Researcher: The target is a STAS domain protein from Methanoregulaceae, with this sequence: MELQCENRGEIRVVRVSGRIDSSNADEFSRDIRRVITGGSRQLLLDFAGVPYINSAGLRAVLVAAKSLKMPGDRCVICGLSPEVKEIFELAGFMNILRTYPSVDDAITHW

The starting antibody Fv, numbered sequentially along each chain, is: VH: EVQLLESGGGLVQPGGSLRLTCATSGFTISNFYMSWVRQAPGKGLEWVSSYSASLGRTYYADSVKGRFTISRDNSKSTLSLHMNSLRAEDSALYFCAKLTYLPASEDSLTSWGQGTLVTVSS VL: DIQMTQSPSTLSASVGDRVTITCRASQSTDGPIAWYQQKPGKAPKLLIYYTNTLESGVPSRFSGSGSGTEFTLTISSLQPDDFATYYCQHYGPRSFTFGQGTKVEIK

The predicted pose of the binder on its target:
């Protein structure tokens, strides 16, 4: 599992690659937290490279989303595969997270 | 407040059909994975069917595949279970459930209806 | 699909006893487990979600633990209101699986 970060204007785009499972969920949580504590308040998580995420990884996403809930903050997700999207739905995330098919779609609707 | 209210149960002959309906309120049904779970008298809980609202996918237990159809009406906030070719072993209390494992908000909490009874007998 | 095997099927206990109920998954799972309490004629009541997190309003005498293939529900000091049937549940994206239940009866 690997994170690559870039900026698209004010938006911090975090590209996540690889499985998120029990072997790396803590690392994923720390890495996401580091991006937020680094000052990024407009966060786009790109999951196009993520074939699977476990419940611990989902908790890390929830923590990130909740930490970005001040006025003007935003946390958006894109690139969810059908299988990962069902995992998000089963976890109860679809009513609190804005999702888009791609980075470009998310930026366009920012 | 989240509410789920099942209806449509009753007495039916073997081979007959029933439609169960779950009226929901207090949450946006299209955001949630919705399920039917049944419990035969004196028996445990058995998952029957689920609807993935965001993907429009349906899932069934092997015991009901080909006989039961789950559906959803977002505009009416209802989940339905159309049951065909009913058998004695389908006799149970049928619960509608919103089952989540990491609730992110109060309306995301796991919720069950009170059930509607289906009795299949000659 | 993952099968959940609950033990024991029936447990006789007295008020004040420590009660432990076990669920074993047929294969290792990253998915979380829920625990429910059910009284006759009532819908199941969620006690624990995400393996070890208590639902709001659930007494602190209930706790959950486990990972991989083995999960437990513990009641540290059984109370009269706790005589009921308990179910574990595995969350799957395509199906849910319940244990067969453990009936906790008064000794």
């Amino acid at each position: 599992m690997e994170l690559q970060c870039e900026n698209r204007g004010e938006i911090r785009v975090v590209r996540v690659s690889g499985r998120i499972d029990s072997s790396n969920a803590d690392e994923f949580s720390r890495d996401i937290r580091r991006v937020i504590t680094g000052g990024s308040r407009q966060l786009l998580l790109d999951f196009a490279g993520v074939p699977y995420i476990n419940s611990a990884g989902l908790r890390a996403v929830l923590v990130a989303a909740k930490s970005l809930k001040m006025p003007g903050d935003r946390c958006v997700i894109c690139g969810l595969s059908p299988e990962v999207k069902e995992i998000f739905e089963l976890a109860g995330f679809m009513n609190i997270l804005r999702t888009y098919p791609s980075v470009d779609d998310a930026i366009t609707h920012w | 407040e989240v509410q789920l209210l099942e209806s449509g149960g009753g007495l039916v002959q073997p081979g007959g059909s029933l439609r169960l309906t779950c009226a929901t309120s207090g949450f946006t049904i299209s955001n949630f994975y919705m399920s039917w779970v049944r419990q035969a008298p004196g028996k445990g809980l058995e998952w029957v069917s689920s609807y993935s609202a965001s993907l429009g996918r349906t899932y069934y237990a092997d015991s009901v595949k080909g006989r039961f159809t789950i559906s959803r009406d977002n505009s009416k906030s209802t989940l339905s279970l159309h049951m065909n070719s009913l058998r004695a072993e389908d006799s149970a209390l049928y619960f509608c459930a919103k089952l989540t494992y990491l609730p992110a908000s109060e309306d995301s909490l796991t919720s069950w209806g009170q059930g509607t009874l289906v009795t299949v007998s000659s | 699909d993952i099968q959940m095997t609950q033990s024991p099927s029936t447990l006789s206990a007295s008020v004040g006893d420590r009660v432990t109920i076990t669920c074993r998954a047929s294969q290792s799972t990253d998915g979380p487990i829920a625990w429910y309490q059910q009284k006759p004629g009532k819908a199941p009541k969620l006690l624990i979600y995400y393996t070890n997190t208590l639902e709001s309003g659930v007494p602190s005498r209930f706790s959950g633990s486990g990972s991989g293939t083995e999960f437990t529900l513990t009641i540290s000091s059984l109370q009269p209101d706790d005589f009921a049937t308990y179910y574990c549940q595995h969350y799957g994206p395509r199906s849910f699986t319940f244990g067969q239940g453990t009936k906790v009866e008064i000794k």

Every structure and outcome here comes from computational prediction, and none from a binding measurement.

What does heavy-chain S52D do?

Modeller: This CDR-H2 serine hydrogen-bonds to target E86 and E89 and rests against E86. The swap is predicted to be very harmful, leaving no reliable binding pose. Aspartate puts a negative charge beside those glutamates, so repulsion is a likely cause.

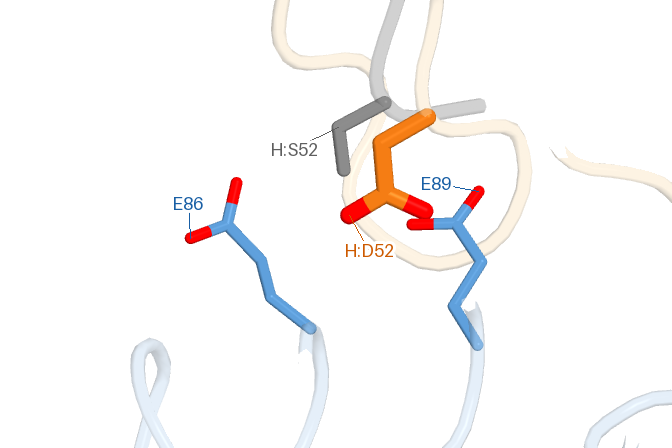
Heavy-chain S52D is overlaid on the earlier pose near target E86 and E89, with the old side chain gray, the new one orange and target residues blue. In every panel, a dashed line is a polar contact in that particular model; the discussion ignores those that don't recur across predictions.

Researcher: And the opposite charge between the same glutamates, heavy-chain S52R?

Modeller: That is also predicted to be very harmful, and the antibody cannot be placed with confidence. Since both charges fail, the site probably needs a small, neutral hydrogen-bonding group, with arginine too bulky to fit.

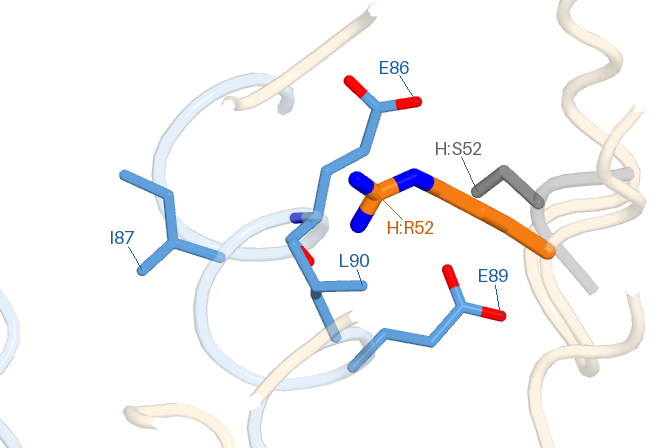
Heavy-chain S52R is overlaid on the earlier pose beside target E86, I87, E89 and L90.

Researcher: What about heavy-chain F32R + heavy-chain L102I + light-chain D30M?

Modeller: Heavy-chain F32 touches target N95. Heavy-chain L102 lies against target L58, R59, L62 and F93, with a backbone hydrogen bond to A91. Light-chain D30 hydrogen-bonds to target Y52 and S55 and touches N54. Together the swaps are predicted to be harmful. No dependable pose emerges, and the blame cannot be assigned to any one swap.

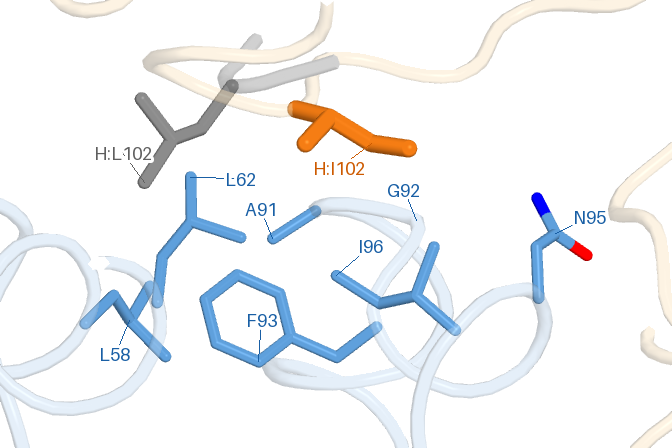
Heavy-chain L102I is shown with target residues including L58, L62, A91 and F93.

Researcher: How does heavy-chain Y33N fare?

Modeller: The tyrosine, in CDR-H1, leans on target E89 and L90. Asparagine is predicted to be very harmful and yields no trustworthy pose. A short polar side chain probably cannot supply the nonpolar surface this spot favors.

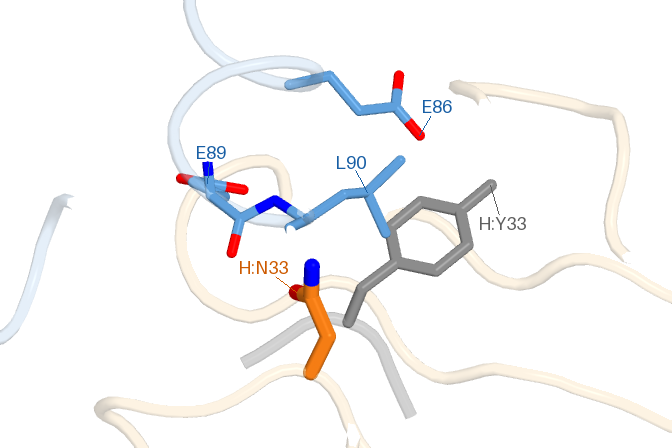
Heavy-chain Y33N appears beside target E86, E89 and L90.

Researcher: What happens with heavy-chain L102F?

Modeller: This is the CDR-H3 leucine that meets target L58, R59, L62, A91 and F93. Phenylalanine is predicted to be harmless, with no real gain. It contacts target R59, L62, A91 and F93, but gives up L58 and the backbone bond to A91. Losses elsewhere include the salt bridge from heavy-chain R57 to target E86. This largely hydrophobic patch seems to accept either side chain.

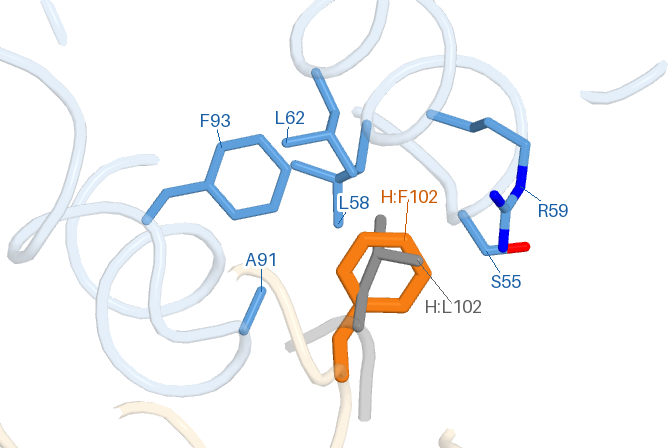
Heavy-chain L102F is drawn among target S55, L58, R59, L62, A91 and F93.

Researcher: And light-chain Y50F?

Modeller: The CDR-L2 tyrosine sits against target S55 and R59 and hydrogen-bonds to the backbone of S55 and A56. Removing its hydroxyl is predicted to be harmless, and the starting design remains the incumbent. The ring keeps its packing without those bonds, so the hydroxyl looks dispensable. Light-chain T53 gains a hydrogen bond to target R59, while heavy-chain R57 loses its salt bridge.

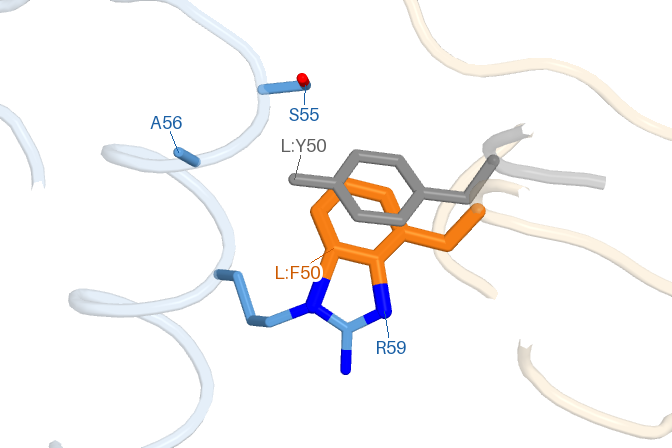
Light-chain Y50F is shown with target S55, A56 and R59.

Researcher: What does light-chain P32D do?

Modeller: The proline, in CDR-L1, only grazes target S55. This swap is predicted to be helpful, and the variant becomes the incumbent. Aspartate hydrogen-bonds to target S55, and light-chain P93 now touches target E86, although heavy-chain CDR-H3 sheds contacts with target R59, A91 and G92. Giving the serine a polar partner plausibly explains the gain.

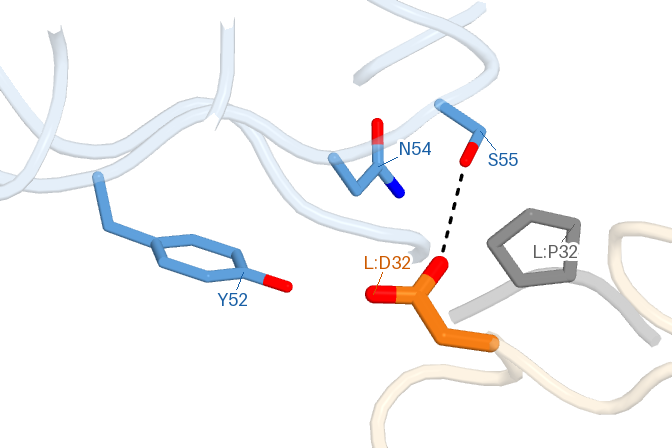
Light-chain P32D appears near target Y52, N54 and S55.

Researcher: On that background, what about heavy-chain A53N + heavy-chain L99V + light-chain G92W?

Modeller: The backbone of heavy-chain A53 hydrogen-bonds to target E89, while heavy-chain L99 and light-chain G92 just brush target L90. The combination is predicted to be harmful and is dropped.

The pose shifts. Heavy-chain N53 bonds to the backbone of target E89 and L90, and heavy-chain V99 has no lasting contact. Light-chain W92 bonds to target Y52 and the I53 backbone and touches N54, S55, L58 and I87. Meanwhile, heavy-chain Y33 and S52 lose their hold on target E89. That disturbance may outweigh the new contacts, but no single swap is isolated.

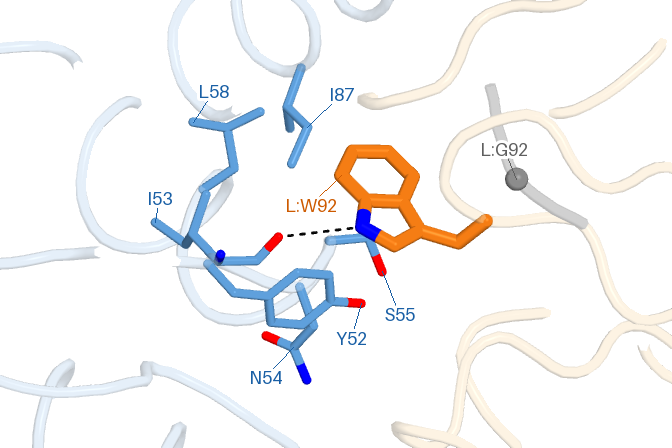
Light-chain G92W is shown with the old binder overlaid on the new pose, near target Y52, I53, N54, S55, L58 and I87.

Researcher: How about heavy-chain R57Y?

Modeller: In the incumbent, this CDR-H2 arginine hardly reaches target P82 and E86. Tyrosine is predicted to be harmless, but is not kept. It rests on target E86, and heavy-chain L55 picks up contacts with target E89. A positive charge here appears optional.

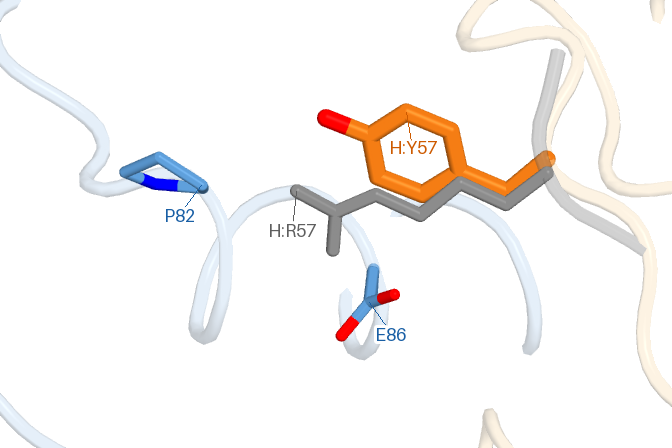
Heavy-chain R57Y is drawn beside target P82 and E86.

Researcher: And light-chain Y91E?

Modeller: This CDR-L3 tyrosine makes only glancing contact with target S55 and L90. The swap is predicted to be harmful. Glutamate still skims target L90, so the contacts do not explain the result. A charge beside that leucine may be costly, or the ring may support the antibody's own loops.

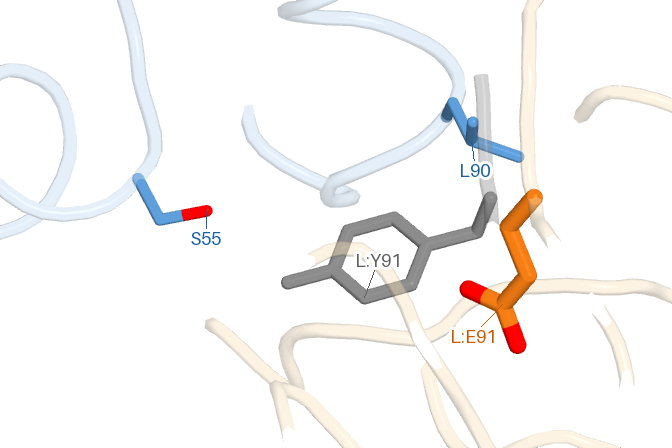
Light-chain Y91E appears with target S55 and L90.

Researcher: What does heavy-chain S54T change?

Modeller: The CDR-H2 serine hydrogen-bonds to target E89 through its backbone and side chain. Threonine is predicted to be harmless, and the incumbent stands. It preserves those bonds, presumably because it also carries a hydroxyl, and adds packing against target E89 and M94 without clear benefit.

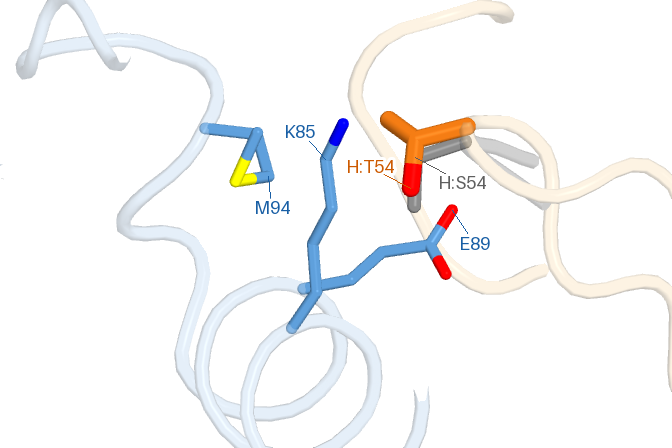
Heavy-chain S54T is shown near target K85, E89 and M94.

Researcher: What about heavy-chain Y33L?

Modeller: The tyrosine still lies against target E89 and L90. Leucine is predicted to be very helpful, and it joins light-chain P32D in the new incumbent. It touches only target E89, so added contacts cannot explain the gain. Given the asparagine result, my inference is that this position favors a hydrophobic side chain, and that leucine fits more easily than the larger ring.

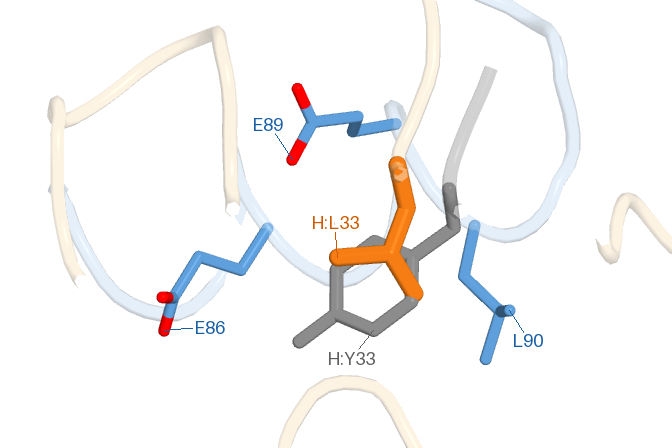
Heavy-chain Y33L is drawn with target E86, E89 and L90.

Researcher: How does heavy-chain A53K fare?

Modeller: The alanine holds target E89 through a backbone hydrogen bond. Lysine is predicted to be very harmful, with no credible pose. Although its charge complements glutamate, its length probably crowds a turn that must sit close to the target. The earlier variant containing heavy-chain A53N fits that reading without proving it.

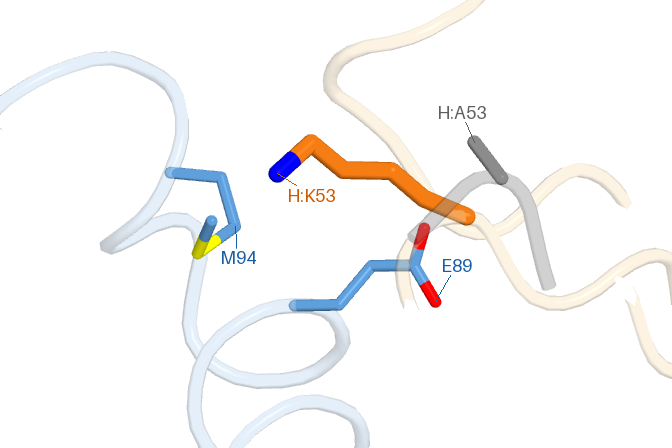
Heavy-chain A53K is overlaid on the earlier pose near target E89 and M94.

Researcher: And light-chain T53N?

Modeller: This CDR-L2 threonine has no persistent contact with the target in the incumbent. The swap is predicted to be harmless and is not carried forward. Asparagine makes no regular contact either, as might be expected for a polar residue outside the interface.

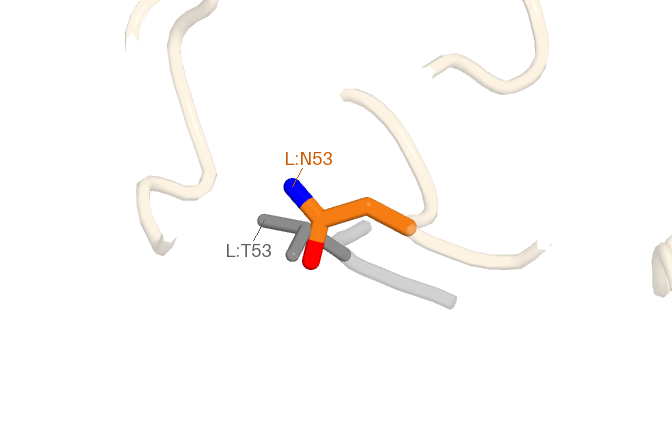
Light-chain T53N is shown with no target residue close enough to draw.

Researcher: What happens with heavy-chain S54G?

Modeller: The serine now touches target K85 as well as hydrogen-bonding to E89. Glycine is predicted to be very harmful, and the pose becomes uncertain. Since threonine is tolerated, the missing hydroxyl is a likely cause, though glycine may also loosen the loop.

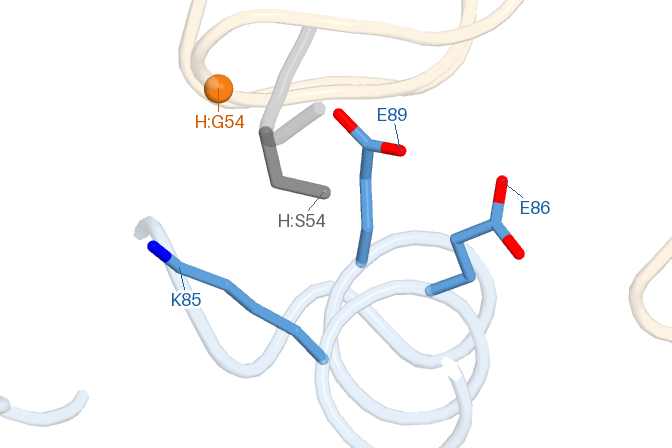
Heavy-chain S54G is overlaid on the earlier pose beside target K85, E86 and E89.

Researcher: What about T28S + L55T + Y101F, all heavy-chain swaps?

Modeller: Heavy-chain T28 has no stable target contact, and heavy-chain L55 rests on target P82 and E86. Heavy-chain Y101 packs against target L90, and their backbones share a hydrogen bond. The set is predicted to be helpful, so all three swaps enter the incumbent.

Heavy-chain S28 stays off the target, and heavy-chain F101 keeps the tyrosine's contacts. Heavy-chain T55 touches target P82, K85 and E86 and hydrogen-bonds to E86. Heavy-chain R57 gains a salt bridge to target E83, while light-chain D32 loses its bond to target S55 and light-chain R94 its salt bridge to target E86. Another hydroxyl facing the glutamates could explain the gain, but no swap can be credited separately.

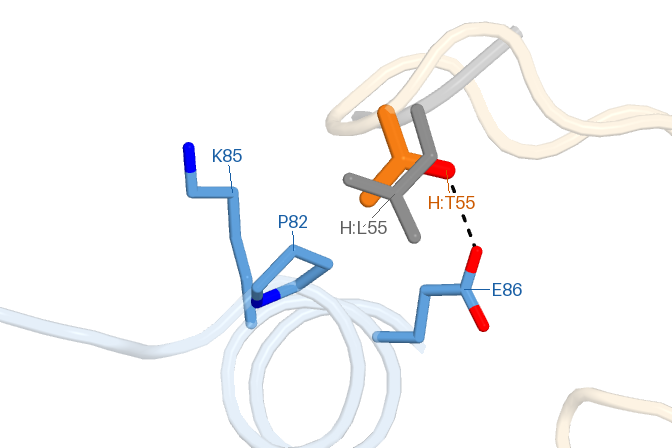
Heavy-chain L55T appears with target P82, K85 and E86.

Researcher: And heavy-chain F101L + heavy-chain L102I + light-chain F96L?

Modeller: Both phenylalanines press against target L90, and heavy-chain L102 now touches target F93. This variant is predicted to be very harmful. Heavy-chain L101 keeps the backbone bond to target L90 but loses the packing, and light-chain L96 has no consistent contact. Heavy-chain I102 meets target S55, L58 and A91 instead of F93, while light-chain D30 gains bonds to target S22 and N54. Losing the aromatic cover over target L90 is a plausible cause, though heavy-chain L102I occurs in an earlier harmful combination too and may contribute.

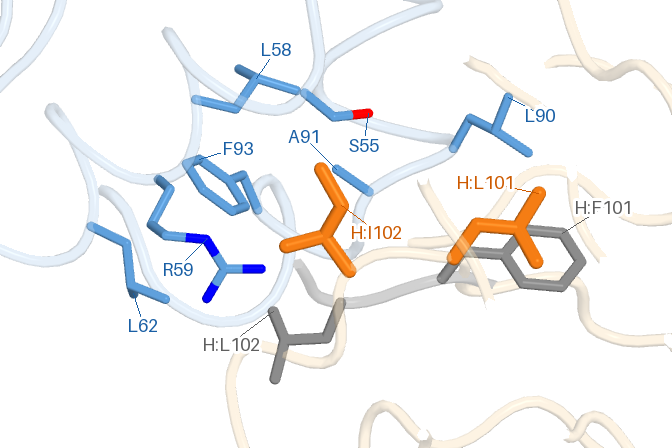
Heavy-chain L102I + F101L is drawn with target residues including S55, L58, L90, A91 and F93.

Researcher: Which design is best overall?

Modeller: The incumbent, carrying light-chain P32D and heavy-chain T28S + Y33L + L55T + Y101F. It is predicted to be far better than the start, with a confidently modelled interface.

Its sequence is: VH: EVQLLESGGGLVQPGGSLRLTCATSGFSISNFLMSWVRQAPGKGLEWVSSYSASTGRTYYADSVKGRFTISRDNSKSTLSLHMNSLRAEDSALYFCAKLTFLPASEDSLTSWGQGTLVTVSS VL: DIQMTQSPSTLSASVGDRVTITCRASQSTDGDIAWYQQKPGKAPKLLIYYTNTLESGVPSRFSGSGSGTEFTLTISSLQPDDFATYYCQHYGPRSFTFGQGTKVEIK

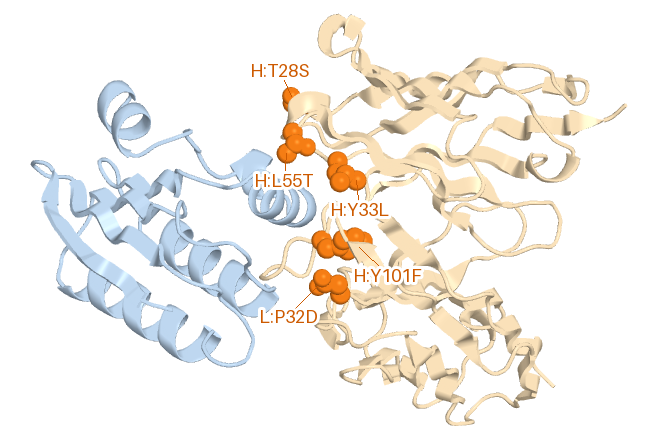
The whole final complex shows the target in pale blue and the binder in pale orange, with side chains that differ from the start as orange spheres.

Researcher: So what does this target want from a binder?

Modeller: The predictions favor a close fit around the target's helical E86, E89 and L90. Facing the glutamates, they favor small, neutral heavy-chain residues: serine at 52, alanine at 53 and serine or threonine at 54. Threonine at 55 suits that pattern, though its evidence comes from a combination. At heavy-chain 33, they strongly prefer leucine to tyrosine, and tyrosine to asparagine.

Around target L90, the best model keeps aromatic rings at heavy-chain 101 and light-chain 96. Heavy-chain L102 and P103 cover the hydrophobic patch around target F93, with phenylalanine also tolerated at 102. Near target S55, aspartate is favored over proline at light-chain 32, although its hydrogen bond does not persist in the best design.

The predictions argue against charged or bulky residues at heavy-chain 52 and 53, even when the charge complements the target. They also disfavor glycine at heavy-chain 54, glutamate at light-chain 91 and, less certainly, removing the rings that cover target L90.